Side-chain recognition between a minibinder and a Trypanosoma DUF306 protein

The starting design is a 79-residue helical minibinder set against a DUF306 domain-containing protein from Trypanosoma.

Target sequence: MTDNNVNAFVGKYVLTRMNGKEVGKSEGNAPTLQFESEGDKLRVSAKVANSMNGVLSYKDGKLTGMLMSTMMMGPPFEMDVERAFGQGFEGGMHVKREGGTLTLSHGNDTLEFTVDKSALVR

Starting design: DLNRPLSEKELRKEFEKELRKEFKKRGVEVSEKEFQFYLKNQFKNFMEFLEKNGIKEATLAAIQLFFQYLRAMMEARSQ

Modelled complex:
Amino acid sequence: MTDNNVNAFVGKYVLTRMNGKEVGKSEGNAPTLQFESEGDKLRVSAKVANSMNGVLSYKDGKLTGMLMSTMMMGPPFEMDVERAFGQGFEGGMHVKREGGTLTLSHGNDTLEFTVDKSALVR
Amino acid sequence: DLNRPLSEKELRKEFEKELRKEFKKRGVEVSEKEFQFYLKNQFKNFMEFLEKNGIKEATLAAIQLFFQYLRAMMEARSQ
């Protein structure tokens, strides 16, 4: 067992704030992230306009890995979120979880998520 | 023959070969288990791509087209 315990981040998350701006909901489909453990790494599944997937290494407080996605065009805000995910995870996304809040940051981007205990019922 | 229809088995084999080339080209080293996660998801995305674009025959040309779009999307998001 190394200090790279990714289990602390396992879960489903709904984006609530991006770069200081609160994320509005329409019919309950805000951008989401799901982390699942795979050994000492995390499998990520994100749903924004596109489905985005990858495998992330955890080191020095950062999640790093390549995401691959479908090829759909969405609204500017969702495209901005997808850019942040792609750039951030590829470059090393600082990650912090405090209670039910997950915070990801890289460069000038900060994204806040709330853990989703029961996404399927909402 | 880029336009010859491929069987499902041939299609999966050729798609996997192309994805491995993509990882090698990008210098991304992953374990086999990690690669299989990407492969599963990207093959699903490829099949959806064919359906959405009305591409009725699964060919080497279709695989090449998918990877051209994949590369463009990834470039747009990495810069």

All structures and effects on binding described here come from computation, not from experiment.

The binder's three helices gather around a methionine-rich target loop. Binder Leu19, Phe23, Val28 and Met74 cover the patch formed by target Met66 and Met68, while binder Phe49, Phe66, Tyr69, Leu70 and Met73 surround target Met71. Helix 2 lays Phe37 and Tyr38 across neighboring target strands. Salt bridges join binder Lys33, Glu34 and Arg77 to target Glu38, Lys41 and Glu82, respectively. Each mutant alters the baseline, meaning the best binder so far, and is compared with it.

1. Gln42→Phe with Tyr69→Arg ranks lower. In the baseline, Gln42 rests against target Met68 and Tyr69 against target Met71. The mutant has no reliable modelled position, so its contacts are unknown. Added bulk beside one methionine or a charge beside the other could be responsible.

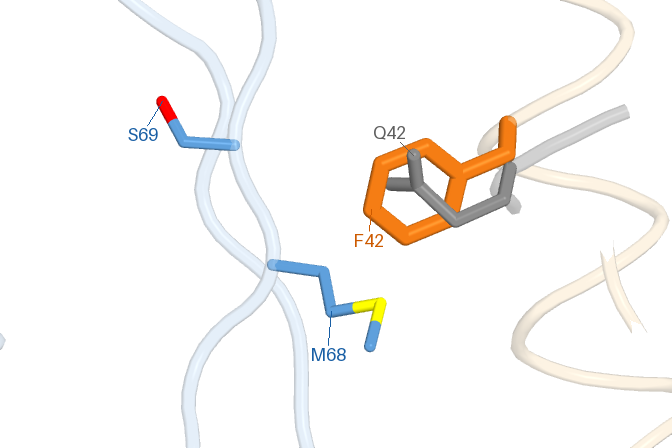
Gln42→Phe beside target Met68 and Ser69, with the old side chain gray, the new one orange and target residues blue. Dashes in these pictures mark polar contacts in a single prediction; the text counts only contacts that most of the models share.

2. Val28→Ile with Arg77→Lys is predicted to bind far worse. Val28, in a loop, touches target Met66, while Arg77 on helix 3 links target Ser69 and Glu82. Lysine keeps the charge but lacks arginine's reach and spread of hydrogen-bond donors. That may matter, although the mutant cannot be placed well enough to tell.

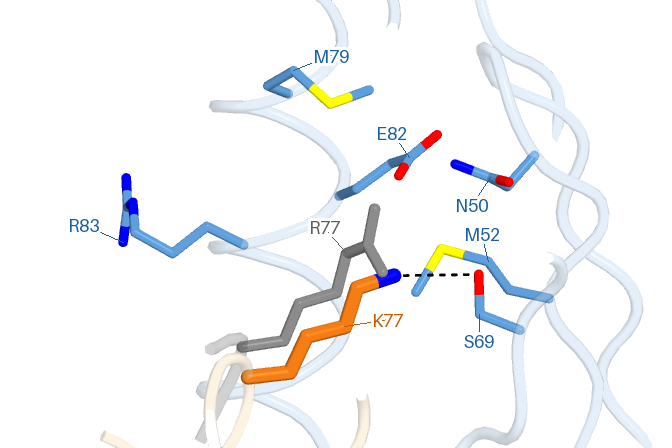
Arg77→Lys near target Met52, Ser69 and Glu82.

3. Phe37→Tyr with Phe66→Leu is predicted to destabilize the complex greatly. Phe37 lies over target Arg43 and the strand from Asn53 to Val55, and Phe66 meets target Met71. No dependable arrangement emerges. The added hydroxyl may fit poorly against the strands, or leucine may cover the methionine less well than a ring.

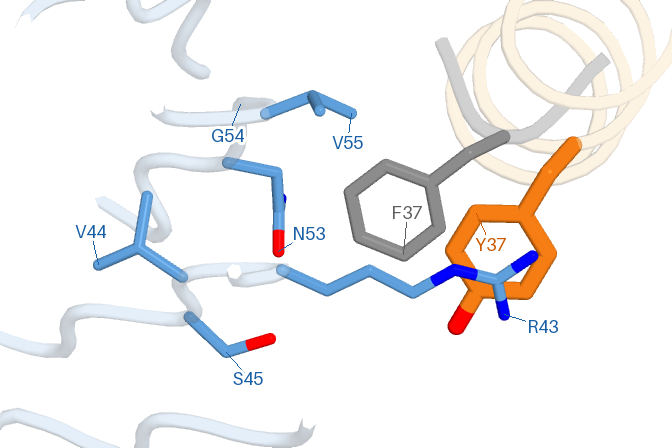
Phe37→Tyr superimposed on the baseline pose, with target Arg43, Asn53, Gly54 and Val55.

4. With Lys33→Tyr and Gln79→Ser, predicted binding is reduced. Neutral tyrosine cannot reproduce the salt bridge from Lys33 to target Glu38. Gln79 bonds to target Gln87 through its backbone, which serine also has, so the lost charge is the more plausible cause. The mutant's placement is too uncertain to confirm this.

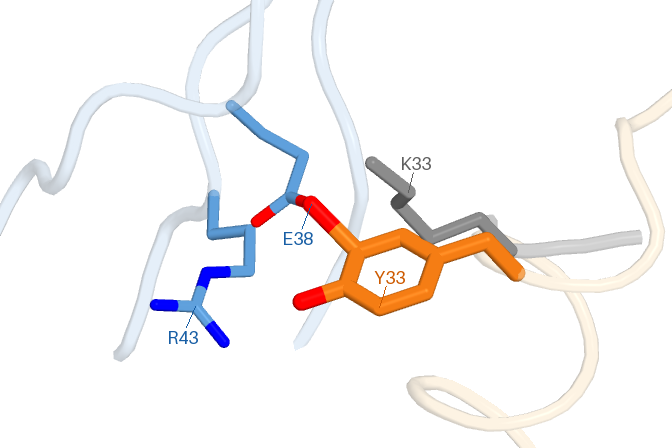
Lys33→Tyr beside target Glu38 and Arg43.

5. Asn45→His with Arg77→Ala is inferior by the score. Asn45 sits against target Thr70, and alanine at 77 removes the group that engages target Ser69 and Glu82 while offering little surface in exchange. Without a trustworthy model of the complex, the two effects remain unresolved.

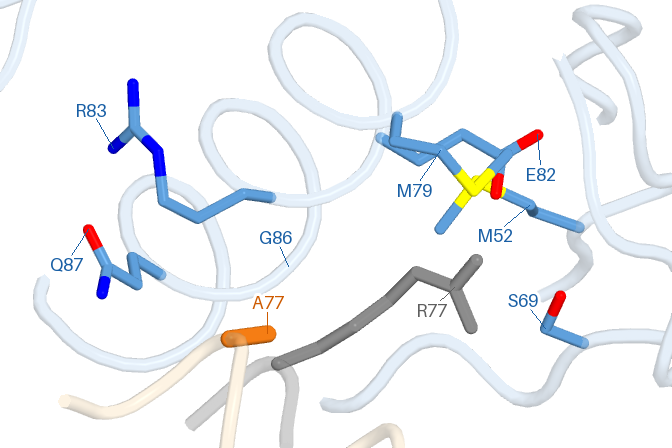
Arg77→Ala among target Met52, Ser69, Glu82 and Gln87.

6. Phe23→Ile with Glu34→Trp ranks far lower. Phe23 on helix 1 spans target Met66 and Met68, and Glu34 on helix 2 pairs with target Lys41. The mutant gives up both that ring and that charge, and it finds no well-defined position. Either loss, or the bulk of tryptophan, could contribute.

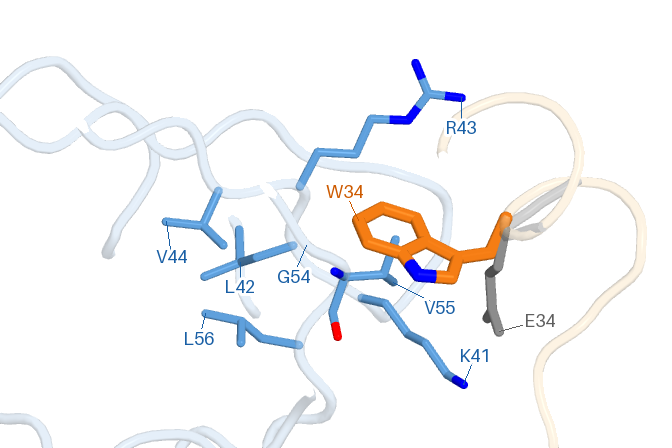
Glu34→Trp overlaid on the baseline pose, near target Lys41 and Val55.

7. Glu34→Asp alone is predicted to stabilize the complex. Aspartate preserves the salt bridge to target Lys41 and the contact with target Val55, though it no longer packs along the lysine. The shorter side chain may form the same ion pair with less loss of flexibility. Asp34 enters the baseline.

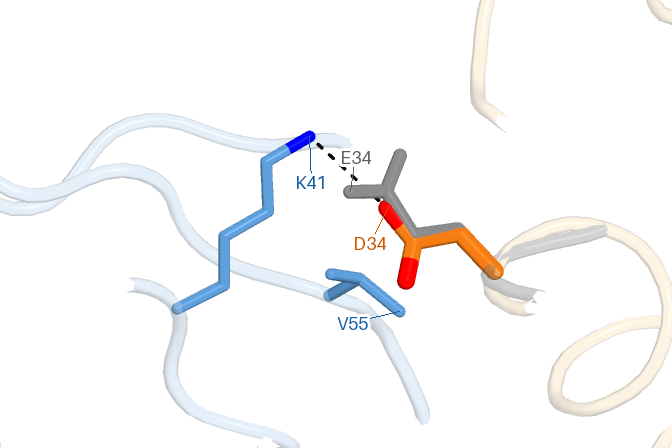
Glu34→Asp with target Lys41 and Val55.

8. For Tyr38→Gly with Asn45→Tyr, predicted binding is sharply reduced. Tyr38 contacts target Gly54, Val55, Met66 and Met68, and hydrogen-bonds to the target backbone at Val55 and Met66. Glycine removes that side chain and tends to loosen helices, while tyrosine at 45 might crowd target Thr70. The mutant's own contacts cannot be assigned.

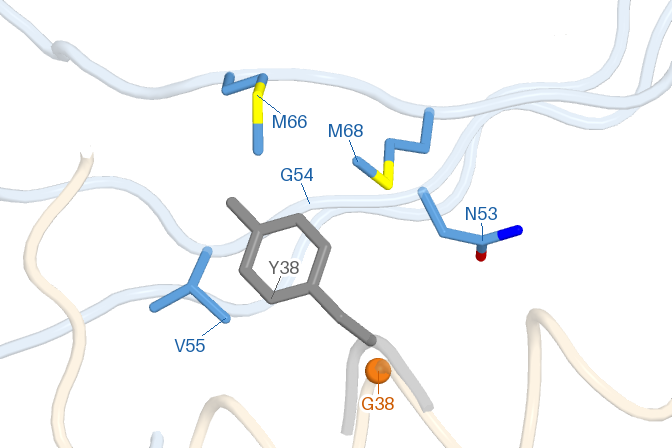
Tyr38→Gly mapped onto the baseline pose, with target Gly54, Val55, Met66 and Met68.

9. Asp34→Pro with Tyr38→Phe is predicted to bind worse. The binder settles differently, with Pro34 against target Met79, Asp80 and Arg83, and Phe38 among target Met71, Met72, Met73 and Met79. The shift suggests that the lost carboxylate and hydroxyl help locate helix 2, although proline could also disturb the helix itself.

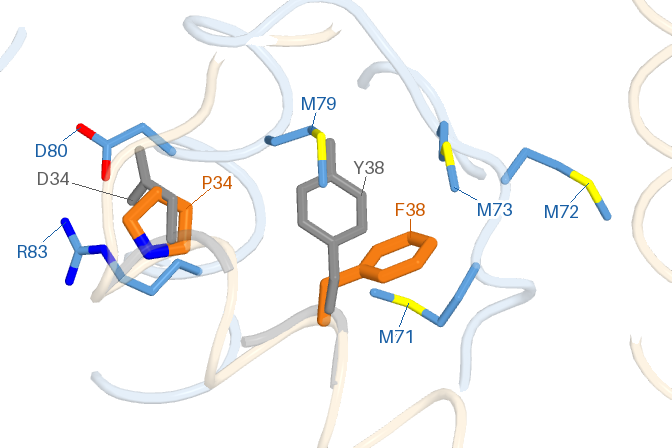
Tyr38→Phe and Asp34→Pro, with the old binder overlaid on the new pose near target Met71, Met79, Asp80 and Arg83.

10. Met74→Ile alone is far inferior by the score. Met74 reaches from helix 3 to target Met66 and Met68, whereas isoleucine only grazes target Glu90. New contacts, from binder Arg26 to target Met66 and Glu90 and from binder Lys52 to target Met72, do not compensate. Both residues are hydrophobic, so the site appears to need methionine's long, unbranched shape.

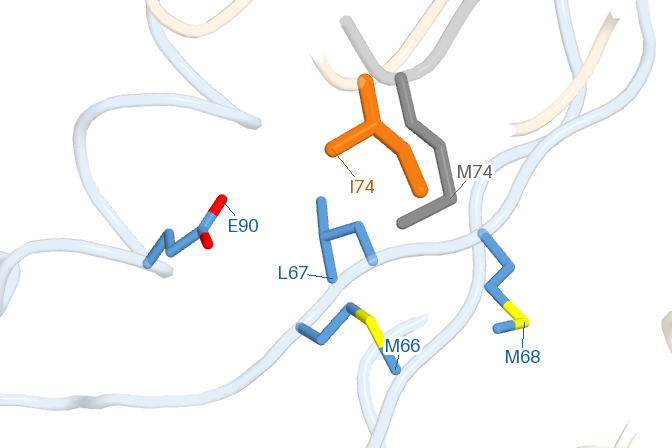
Met74→Ile near target Met66, Met68 and Glu90.

11. Tyr38→Arg with Met73→Ile ranks much lower. Arginine is an unlikely stand-in for a ring that bridges target Val55 and Met66, and isoleucine puts a branched side chain where Met73 meets target Met71. Either may be costly, but no credible binding geometry is available to show how.

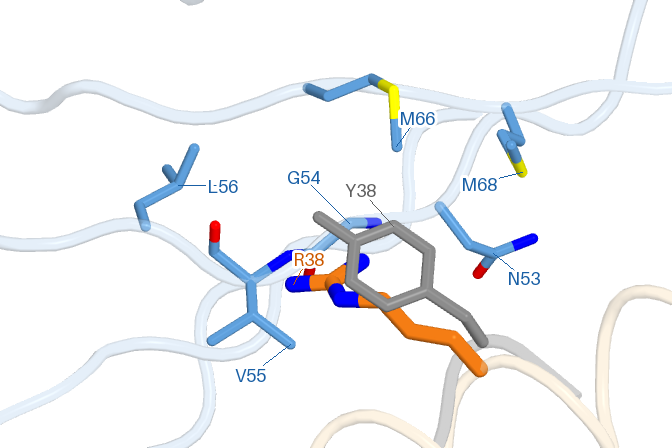
Tyr38→Arg placed on the baseline pose, beside target Val55, Met66 and Met68.

12. With Lys52→Arg and Tyr69→Ala, predicted binding is improved. Arg52 lies against target Met72, which lysine only brushes. Ala69 still touches target Met71, and binder Phe49 regains its starting contact with that residue. The gain could come from arginine's broader surface or from extra room around the methionine. Both substitutions are carried forward.

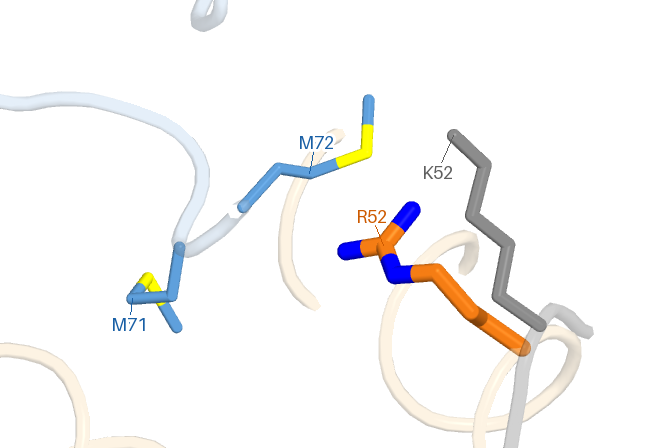
Lys52→Arg beside target Met71 and Met72.

13. Val28→Ile with Phe66→Tyr is predicted to destabilize the complex markedly. The positions keep their respective target partners, Met66 and Met71, but binder Met74 loses target Met68 and binder Arg77 loses target Met52. Small additions of bulk may therefore displace packing elsewhere, though neither substitution is tested alone.

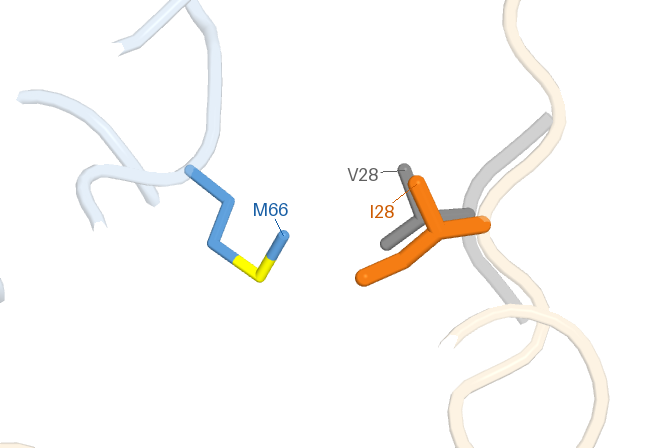
Val28→Ile next to target Met66.

14. Asp34→Glu with Gln42→Ala is predicted to bind much worse. Glu34 keeps the salt bridge to target Lys41. Ala42, however, scarcely reaches target Met68 and loses the hydrogen bond that Gln42 makes in this baseline to the backbone of target Ser69. Binder Leu19, Phe23 and Met74 also leave target Met68, while binder Asn41 gains a hydrogen bond to target Asn53. Mutant 7 suggests that glutamate explains part of the decline, and the loosened packing plausibly adds to it.

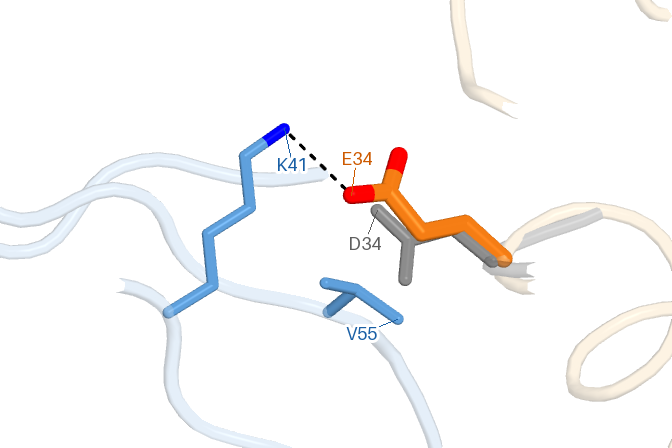
Asp34→Glu with target Lys41 and Val55.

15. Lys40→Asp with Met73→Arg ranks far lower. Position 40 has no lasting contact with the target in either form. Arg73 still touches target Met71, but nearby binder Arg77 exchanges its bonds with target Ser69 and Glu82 for one to the backbone of target Leu67. Repulsion between arginines a helical turn apart is one possible cause.

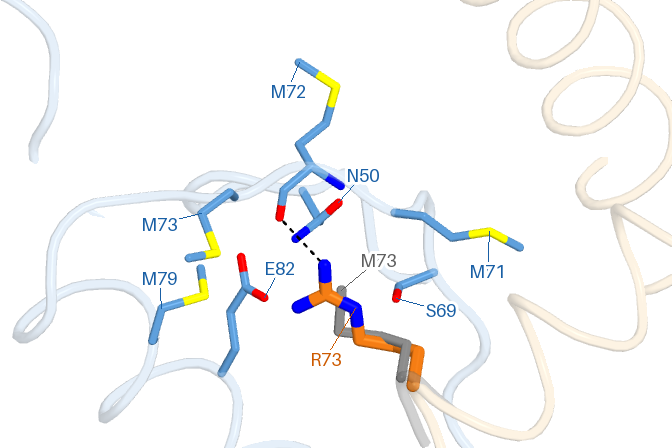
Met73→Arg near target Ser69, Met71 and Glu82.

16. Phe49→Glu leaves predicted binding essentially unchanged. The contact with target Met71 disappears, and glutamate finds no regular partner. This ring seems dispensable, perhaps because helix 3 already covers the methionine. The baseline retains Phe49.

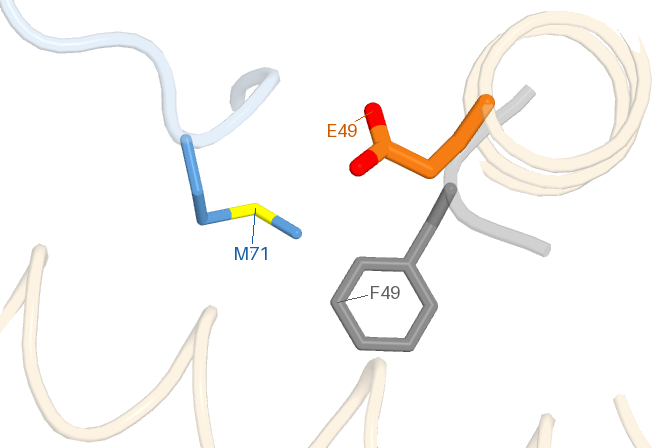
Phe49→Glu beside target Met71.

17. Arg52→Gly with Arg77→Trp is superior by the score. Glycine gives up the contact with target Met72, and position 77 loses its salt bridge to target Glu82 and its hydrogen bonds. In exchange, tryptophan spreads over target Met52, Leu67, Ser69, Arg83 and Gly86. This broad packing probably outweighs the losses, although the share due to Gly52 is not isolated. Both substitutions join the baseline.

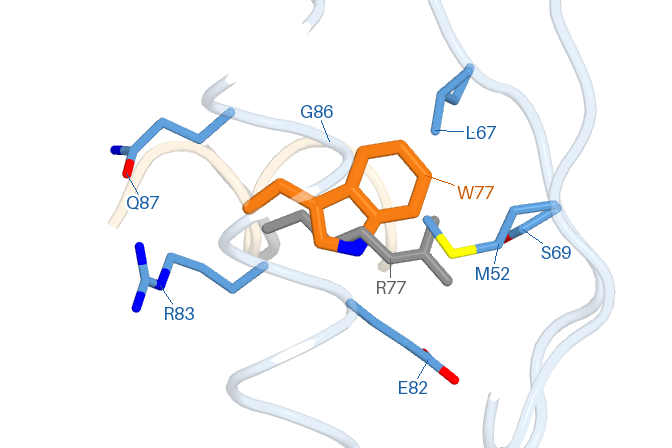
Arg77→Trp among target Met52, Leu67, Ser69, Glu82, Arg83 and Gly86.

18. With Glu75→Asp and Trp77→Met, predicted binding is greatly reduced. Met77 keeps target Met52 and Gly86 and adds a backbone hydrogen bond to target Gln87, but it leaves target Leu67, Ser69 and Arg83. Binder Phe49 also loses target Met71. The missing indole is the likelier cause, since neither acid at 75 steadily engages the target, though aspartate may weaken the helix.

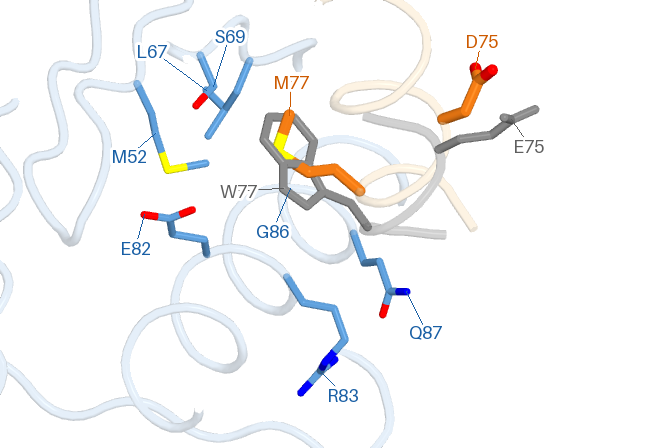
Trp77→Met and Glu75→Asp, with target Met52, Leu67, Gly86 and Gln87.

19. Phe66→Ile with Ala76→Gln is far inferior by the score. Both Ile66 and binder Phe49 fall out of contact with target Met71. Position 76 merely trades a glancing contact with target Arg83 for one with target Gln87, and binder Ser78 gains a hydrogen bond to target Glu90. Since Phe49 appears dispensable, loss of the ring at 66 is the more probable explanation.

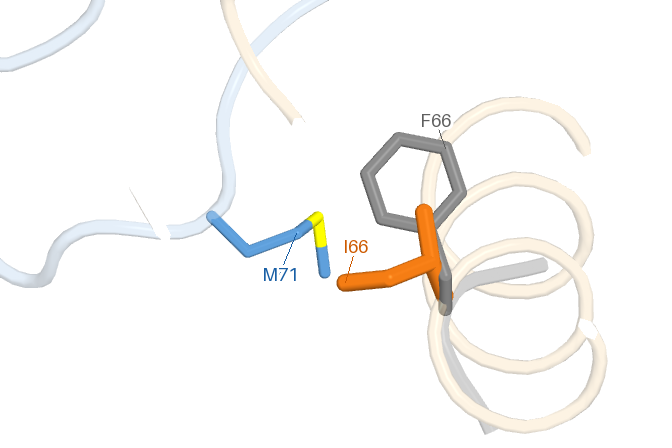
Phe66→Ile beside target Met71.

The best design overall is mutant 17, which ranks far higher than the start and has a confidently predicted interface. It carries Glu34→Asp, Lys52→Gly, Tyr69→Ala and Arg77→Trp.

Final design: DLNRPLSEKELRKEFEKELRKEFKKRGVEVSEKDFQFYLKNQFKNFMEFLEGNGIKEATLAAIQLFFQALRAMMEAWSQ

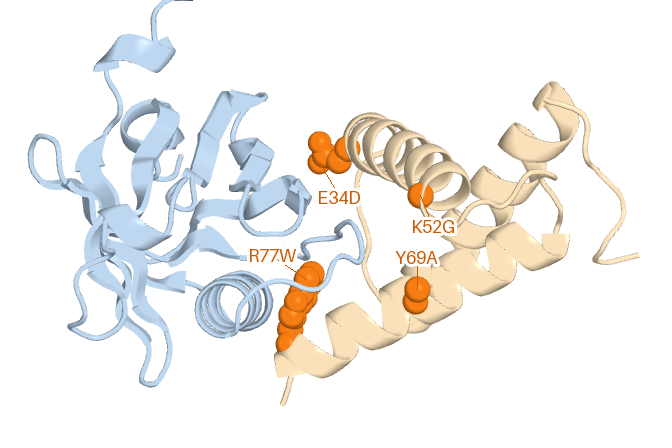
The final complex, with the target pale blue, the binder pale orange and side chains that differ from the start as orange spheres.

The predictions favor a binder that fits closely around the target's loop methionines. Binder Leu19, Phe23, Val28, Gln42, Leu70 and Met74 cover the target's Met66 and Met68 patch, with the clearest evidence for methionine over isoleucine at 74. Around target Met71, the higher-ranking designs keep binder Phe66 and Met73, while alanine suffices at 69 and the ring at 49 is optional.

On the target strands, the favored binder residues are Phe37, Tyr38 with its hydrogen bonds to the target backbone, and the complementary charges of Lys33 and the short Asp34. At binder position 77, a broad aromatic side chain, seen together with Gly52, is preferred to the original salt bridge.

The predictions argue against stripping away these aromatic anchors or the charges at 33 and 34, and against adding branching or charge where helix 3 meets the methionines. Most of these warnings rest on paired substitutions, so they apply less certainly to any one residue. Even conservative exchanges can carry a large predicted cost, which suggests that this target selects for side-chain shape as well as hydrophobicity.